The starting design is a minibinder of 81 residues, modelled with one strand lying along a strand of its target, phosphoribosylglycinamide formyltransferase 1 from Sauria.

Target: MNLTAMYCLFSLGKILNVHPSLLPSFKGSNAHKLVLEAGVRVTGCTVHFVAEEVDAGAIIFQEAVPVKIGDTEEILSERVKEAEHKAFPAAMQLVASGAVQLGRDGKLCWNLEKHN

Starting binder: GYVNVDSTRDGNTVTLTATNEKGKTATEEFEDDEKGELLEGLQVELYKDVNGDPIAMIADVPLSQKMLKALIKALEKIVAQ

A model of the two together, with the target as the first chain:
């Protein structure tokens, strides 16, 4: 690990991203298009810690969303946006309270005991 | 609080500028010999954990490693001053 990567890992433990799929499925841009093309019946959104690899950091919270027959990208996108509005506060509460943090191995660590 | 992040390109140099709601700015520059995507109008929400340490929330933007490093440095500057 070079110095830049080590610095990013330490700093990234405090940067969260919301991705409009159930990671690790449908990484990258155009997630809704890929979901519709794949023919899955469930998608959703994922809040995760940012890592060096795009869409690859430890997952904090996910909210599932049905894919309905006849969905367009626009219709599915709006349904997923509604789920994002639920997932974001849930994930932020876990991180801000200290209930979860990014471990040194890049995996999620749960703190079952809260510190004052 | 919100931080607005934009970037611009001049030759091979990308300049990333973070601006908070009070108008305070922080900039970071890096050399990008290949055309990467630029950040345009990214809003970053800043929160604090129970220890007062900053947490940044971003939404689904394509980031190169160089852009991500620059973003992190700019956000650290904004929260320090």
């Amino acid at each position: 690990m070079n110095l830049t990567a080590m610095y990013c890992l330490f700093s990234l433990g405090k940067i969260l991203n919301v991705h409009p799929s159930l990671l690790p499925s449908f990484k990258g841009s155009n997630a809704h298009k890929l979901v519709l093309e794949a023919g899955v019946r469930v998608t959703g959104c994922t809040v995760h810690f940012v890592a060096e690899e795009v869409d690859a950091g430890a997952i904090i919270f996910q909210e599932a969303v049905p894919v309905k027959i006849g969905d367009t990208e626009e219709i599915l996108s709006e349904r997923v946006k509604e789920a994002e509005h639920k997932a974001f506060p849930a994930a932020m509460q876990l991180v801000a309270s200290g209930a979860v943090q990014l471990g040194r191995d890049g995996k999620l660590c749960w703190n079952l005991e809260k510190h004052n | 609080g919100y931080v607005n992040v934009d970037s611009t390109r001049d030759g091979n140099t990308v300049t990333l500028t973070a601006t908070n709601e009070k108008g305070k700015t922080a900039t970071e520059e890096f050399e990008d010999d290949e055309k990467g995507e630029l950040l345009e109008g990214l809003q970053v929400e800043l929160y604090k954990d129970v220890n007062g340490d900053p947490i940044a929330m971003i939404a689904d933007v394509p980031l190169s490693q160089k852009m991500l490093k620059a973003l992190i440095k700019a956000l650290e500057k904004i929260v320090a001053q």

Binder Ala56, Ile58 and Asp60 make backbone hydrogen bonds along target Lys14 to Val18. Binder Tyr47, Ile55 and Met57 cover a hydrophobic patch around target Phe88 and Met92, while the binder's helix rests against target Ile15 and Val50. Every structure and outcome here comes from computation, with nothing measured in an assay. Each candidate mutates the running best binder and is compared with it.

## Positions 47 and 57

How does binding shift, if at all, with p.Tyr47Asp and p.Met57Tyr? It is predicted to shift downward, with no reliable pose. Both original residues touch target Phe88 and Met92, a greasy surface that plausibly suits neither a charge nor a rigid ring replacing flexible methionine.

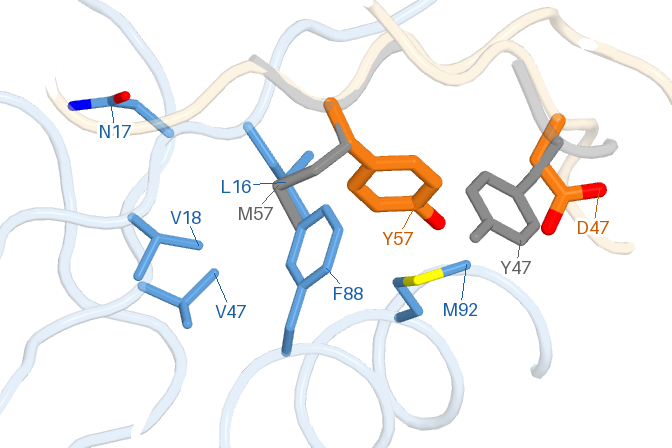
Mutations p.Tyr47Asp and p.Met57Tyr near target Phe88 and Met92, with old side chains gray, new ones orange and target residues blue. Throughout, dashed lines are the polar contacts of just the one model drawn; the text goes by what most predictions agree on, which may be fewer bonds.

## Positions 58 and 59

What are p.Ile58Met and p.Ala59Gln likely to do to binding? Likely enhance it, by prediction. Met58 keeps the backbone bonds and trades target Ile15 for target Val50. Gln59 reaches farther than alanine and hydrogen-bonds to target Glu84. Either could help, and both carry forward.

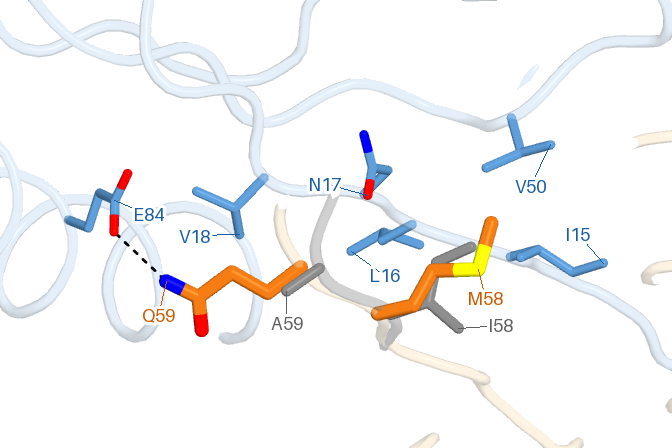
Mutations p.Ile58Met and p.Ala59Gln with target Ile15, Val50 and Glu84.

## Positions 47 and 56

True or false: p.Tyr47Pro with p.Ala56Asp makes a weaker binder? True, it is predicted to be far weaker, and the pose becomes uncertain. Proline removes the ring lying on target Phe88 and Met92 and suits strands poorly. Aspartate would put a charge beside target Ile15.

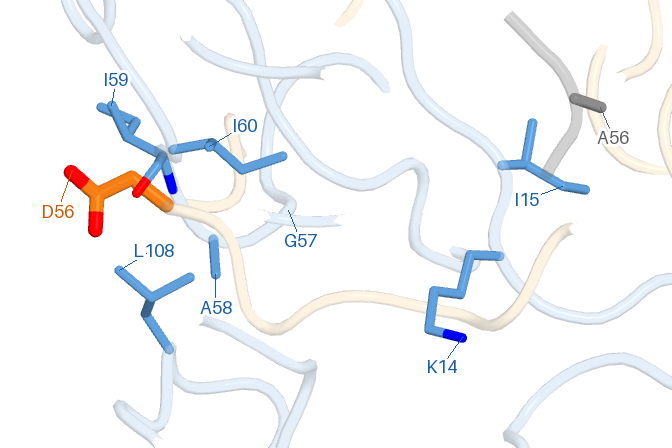
Mutation p.Ala56Asp, laid onto the earlier pose, near target Lys14 and Ile15.

## Positions 55 and 56

Stronger or weaker with p.Ile55Leu and p.Ala56Val? Much weaker in the model, which finds no dependable pose. Ile55 nestles among target Leu16, Met92 and Val95, and Ala56 sits where the backbones pair. Even modest changes of shape may disturb that fit.

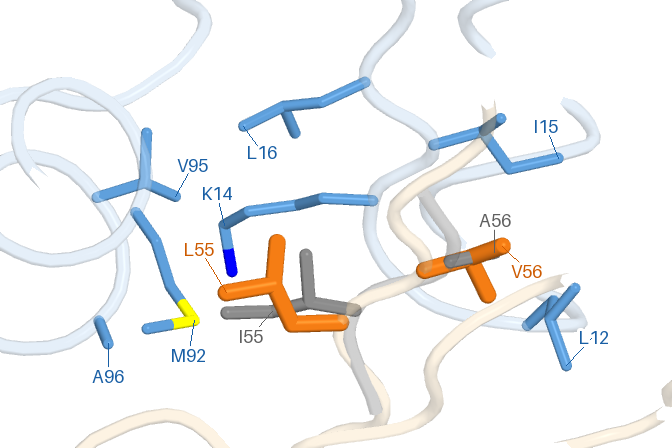
Mutations p.Ile55Leu and p.Ala56Val amid target Ile15, Leu16, Met92 and Val95.

## Positions 58 and 76

Which way does binding move with p.Met58Ser and p.Glu76Asp? Sharply downward, by prediction, leaving the pose unresolved. Serine is probably too small to cover target Asn17 and Val50 as methionine does. Aspartate shortens a side chain that hydrogen-bonds to the backbone of target Ser11.

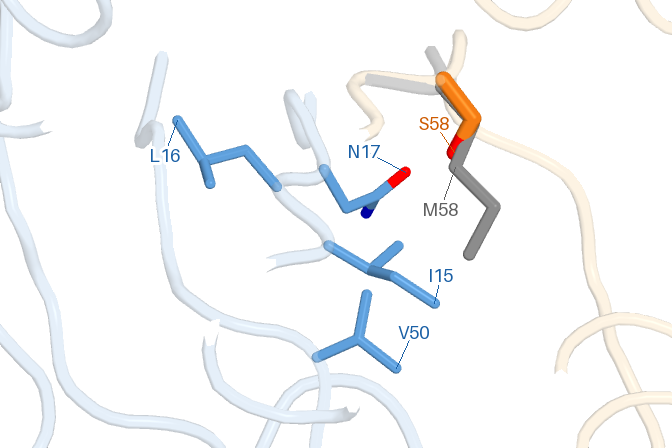
Mutation p.Met58Ser with target Asn17 and Val50.

## Positions 72 and 75

What should p.Ile72Ala and p.Leu75Asn do to binding? They are expected to diminish it greatly, and no trustworthy pose emerges. From the helix, Ile72 touches target Phe10 and Ile15, and Leu75 touches target Leu12. Smaller or polar replacements probably give up that hydrophobic packing.

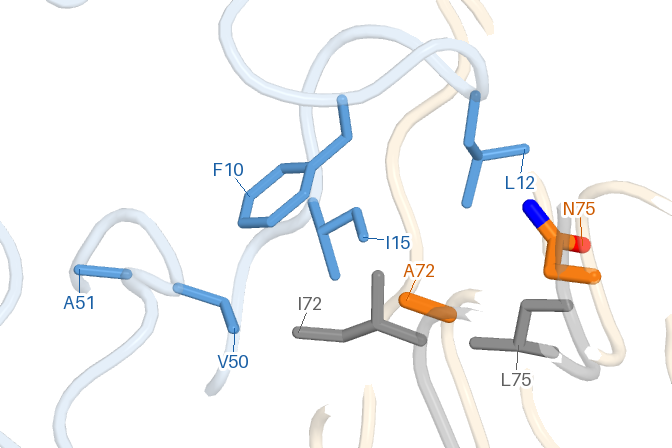
Mutations p.Ile72Ala and p.Leu75Asn, laid onto the earlier pose, near target Phe10, Leu12 and Ile15.

## Positions 63 and 76

True or false: p.Leu63His with p.Glu76Asp weakens binding? False, the predicted binding is stronger. Leu63 only grazes target Val54, whereas His63 hydrogen-bonds to the backbone of target Gly28 and Ser29. Asp76 trades target Ser11 for backbone bonds to target Leu9 and Phe10. Both mutations join the running best. That Asp76 is tolerated here points to Ser58 as the earlier problem.

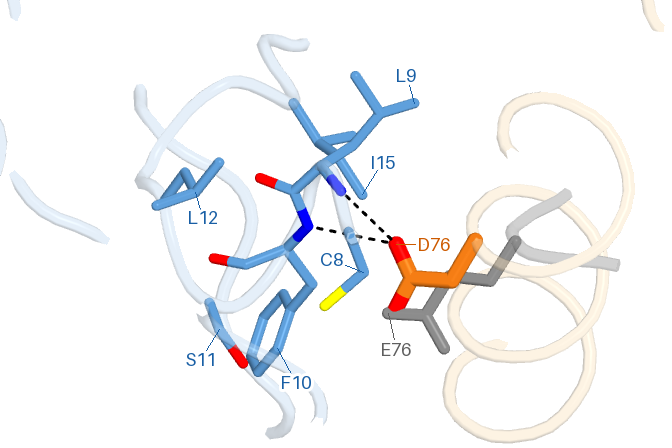
Mutation p.Glu76Asp with target Leu9, Phe10 and Ser11.

## Positions 47 and 62

Is binding stronger or weaker with p.Tyr47Phe and p.Pro62Gln? Far weaker, as modelled. Phe47 still covers target Phe88 and Met92, and Gln62 reaches target Gly28, but the pose shifts and binder Ile55 and Met57 lose some packing. Losing proline's stiffness in the loop could be responsible, as could losing tyrosine's hydroxyl.

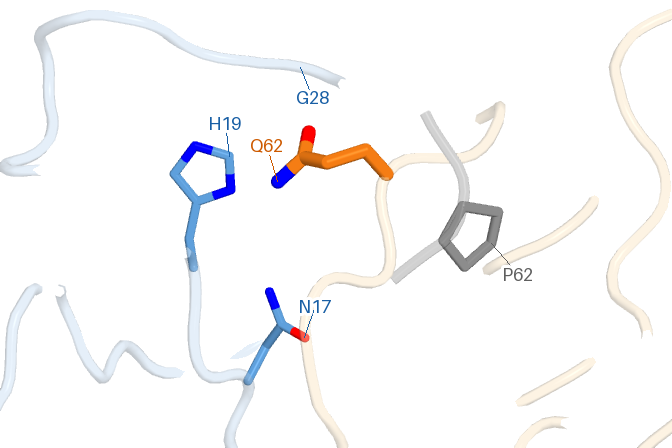
Mutation p.Pro62Gln with target Asn17, His19 and Gly28.

## Positions 58 and 63

How does binding respond to p.Met58Lys and p.His63Leu? The prediction shifts downward. Lys58 gains a hydrogen bond to target Asn17 but loses the backbone bond to target Val18. Restoring leucine at 63 gives up histidine's bonds to target Gly28 and Ser29. Either loss could matter.

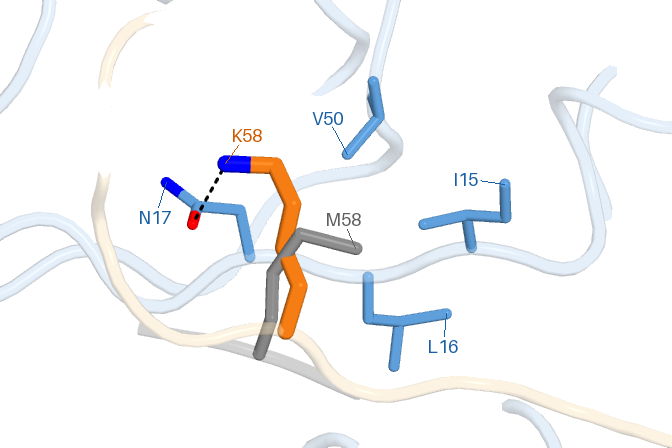
Mutation p.Met58Lys with target Leu16, Asn17 and Val50.

## Positions 48 and 56

What is the likely effect of p.Lys48Leu and p.Ala56Val? A steep fall in predicted binding. Position 48 only brushes target Ala96 either way. Val56 keeps its backbone bonds and adds contact with target Phe10 and Ile15, but its neighbours lose packing. Both candidates with Val56 fare badly, suggesting little room here.

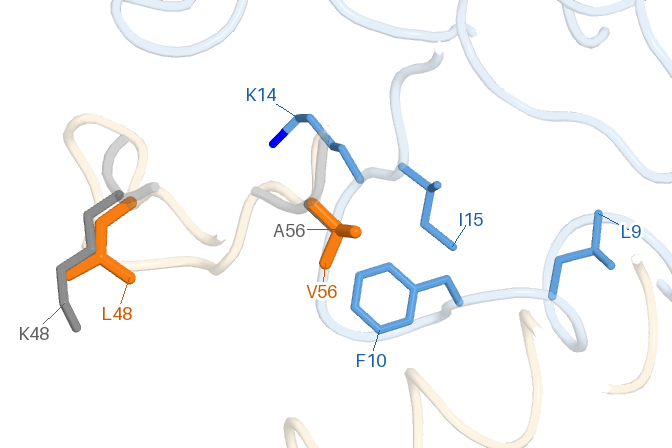
Mutations p.Lys48Leu and p.Ala56Val, with target Phe10, Lys14 and Ile15.

## Positions 54 and 55

True or false: p.Pro54Asp with p.Ile55Phe loosens binding? True, according to the prediction. Asp54 largely gives up proline's contact with target Leu9. Phe55 stays on target Met92 and Val95 but loses target Leu16, perhaps because a flat ring fits less snugly than isoleucine.

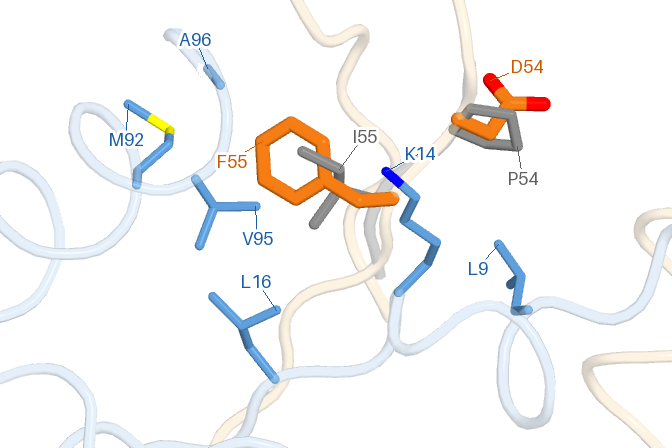
Mutations p.Pro54Asp and p.Ile55Phe with target Leu9, Leu16, Met92 and Val95.

## Positions 72 and 79

Which word fits p.Ile72Phe with p.Val79Phe, stronger or weaker? Weaker, in the model. Phe72 keeps target Phe10 and trades target Val50 and Glu52 for Met6, Tyr7 and Ile15. Phe79 moves from target Leu9 to Met6. Binder Asp60 loses its backbone bond to target Val18, so the added bulk may strain the strand pairing.

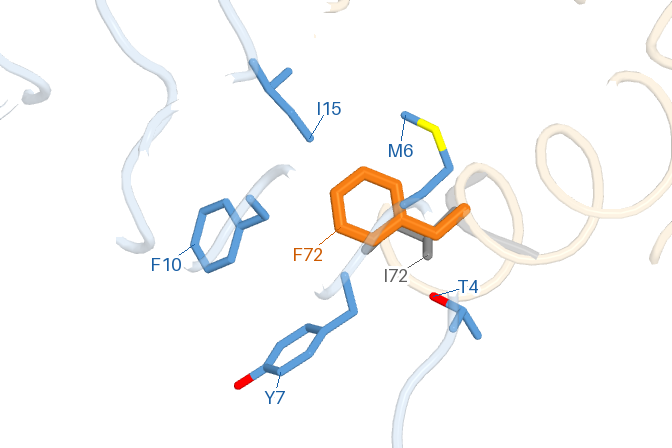
Mutation p.Ile72Phe, with the old binder laid onto the new pose, near target Met6, Tyr7 and Phe10.

## Positions 58 and 77

Does binding shift with p.Met58Leu and p.Lys77Met? It is predicted to shift upward. Leu58 keeps the backbone bonds and adds packing on target Ile15. Binder Asp60 gains a hydrogen bond to target His19, though binder Gln59 loses its bond to target Glu84. Position 77 has no consistent target contact either way, making leucine the likelier contributor, though it is not tested alone. Both mutations carry forward.

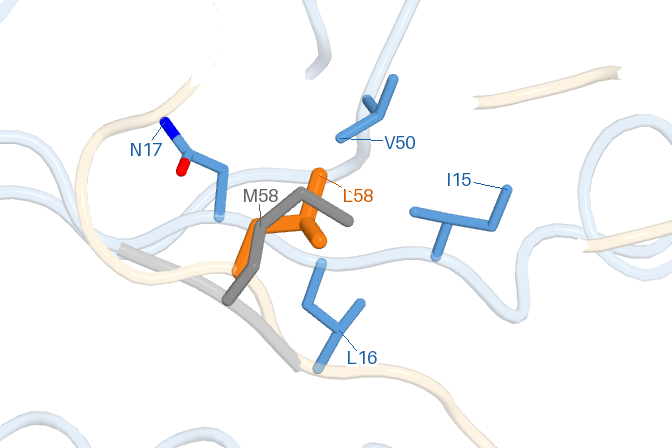
Mutation p.Met58Leu with target Ile15, Leu16 and Asn17.

## Positions 60 and 79

What are p.Asp60Tyr and p.Val79Tyr likely to do? Greatly diminish the computed binding. Asp60 hydrogen-bonds to target Asn17, Val18 and His19, whereas Tyr60 merely skims Asn17, probably being too large for the spot. Tyr79 exchanges target Leu9 for Phe10.

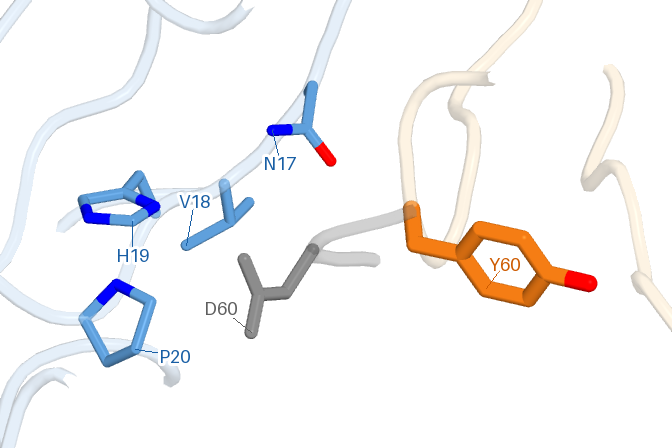
Mutation p.Asp60Tyr with target Asn17, Val18, His19 and Pro20.

## Positions 49 and 58

True or false: p.Asp49Thr with p.Leu58Met gives a weaker binder? True, and the predicted drop is large. Neutral threonine cannot keep aspartate's salt bridge to target Lys14, and Met58 loses target Ile15. Methionine served in earlier running bests, so the missing salt bridge is the main suspect.

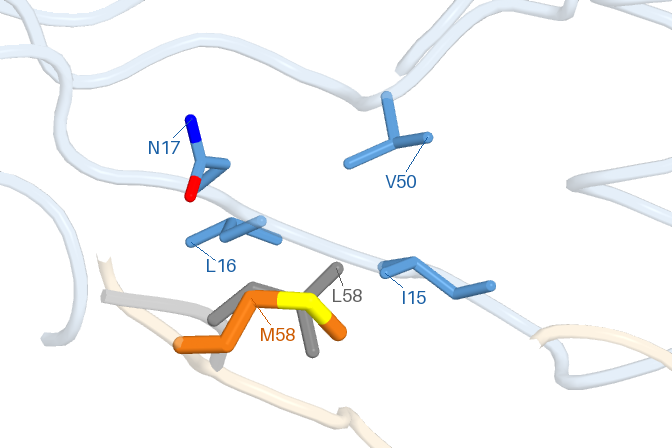
Mutation p.Leu58Met with target Ile15, Leu16 and Asn17.

## Positions 75 and 76

Stronger or weaker with p.Leu75Lys and p.Asp76Thr? Predicted to be much weaker. Thr76 has no lasting target contact, forfeiting aspartate's bonds to the backbone of target Leu9 and Phe10. Lys75 touches target Ile15 more than leucine does, but brings a charge toward that hydrophobic residue.

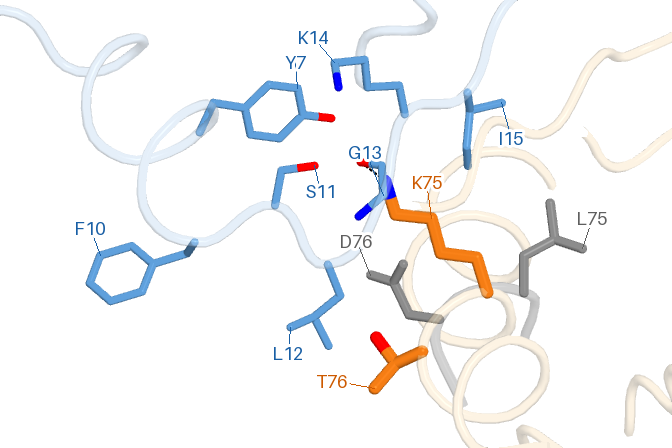
Mutations p.Leu75Lys and p.Asp76Thr near target Phe10 and Ile15.

## Positions 54 and 58

Where do p.Pro54Met and p.Leu58Gln take binding? Far downward, by prediction. Met54 still touches target Leu9. Gln58 keeps the backbone bonds and hydrogen-bonds to target Asn17, but leaves target Ile15. These small contact changes do not fully explain so large a drop.

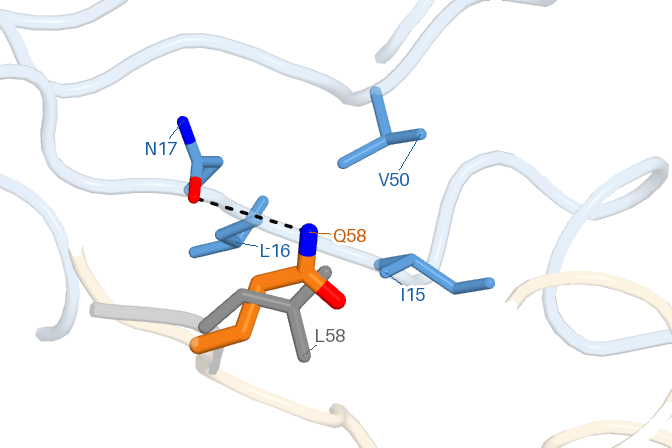
Mutation p.Leu58Gln with target Ile15, Leu16 and Asn17.

## What the target wants

The best design overall carries p.Ile58Leu, p.Ala59Gln, p.Leu63His, p.Glu76Asp and p.Lys77Met. Its predicted binding is far better than the start's, with a confidently modelled interface.

Final binder: GYVNVDSTRDGNTVTLTATNEKGKTATEEFEDDEKGELLEGLQVELYKDVNGDPIAMLQDVPHSQKMLKALIKALDMIVAQ

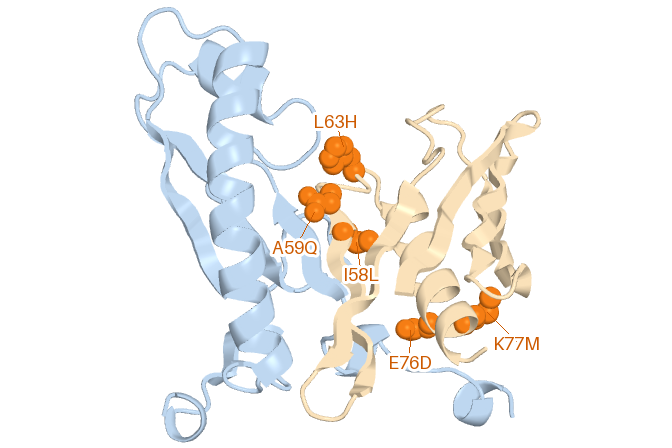
The final complex, with the target pale blue, the binder pale orange and side chains that differ from the start as orange spheres.

Because mutations come in pairs, individual preferences remain inferences. The predictions favor intact strand pairing with target Lys14 to Val18, using a small alanine at binder position 56 and a hydrophobic residue, preferably leucine, at 58. They favor binder Tyr47, Ile55 and Met57 over the patch around target Phe88 and Met92, and mid-sized aliphatic residues at 72, 75 and 79 on the helix.

Around that core, they favor binder Asp49 facing target Lys14, Asp60 by target His19, His63 by target Gly28 and Ser29, and Asp76 against the backbone of target Leu9 and Phe10. They argue against extra bulk at binder position 56, polar side chains at 58, aromatic rings at 55, 60, 72 and 79, and replacing the prolines at 54 and 62.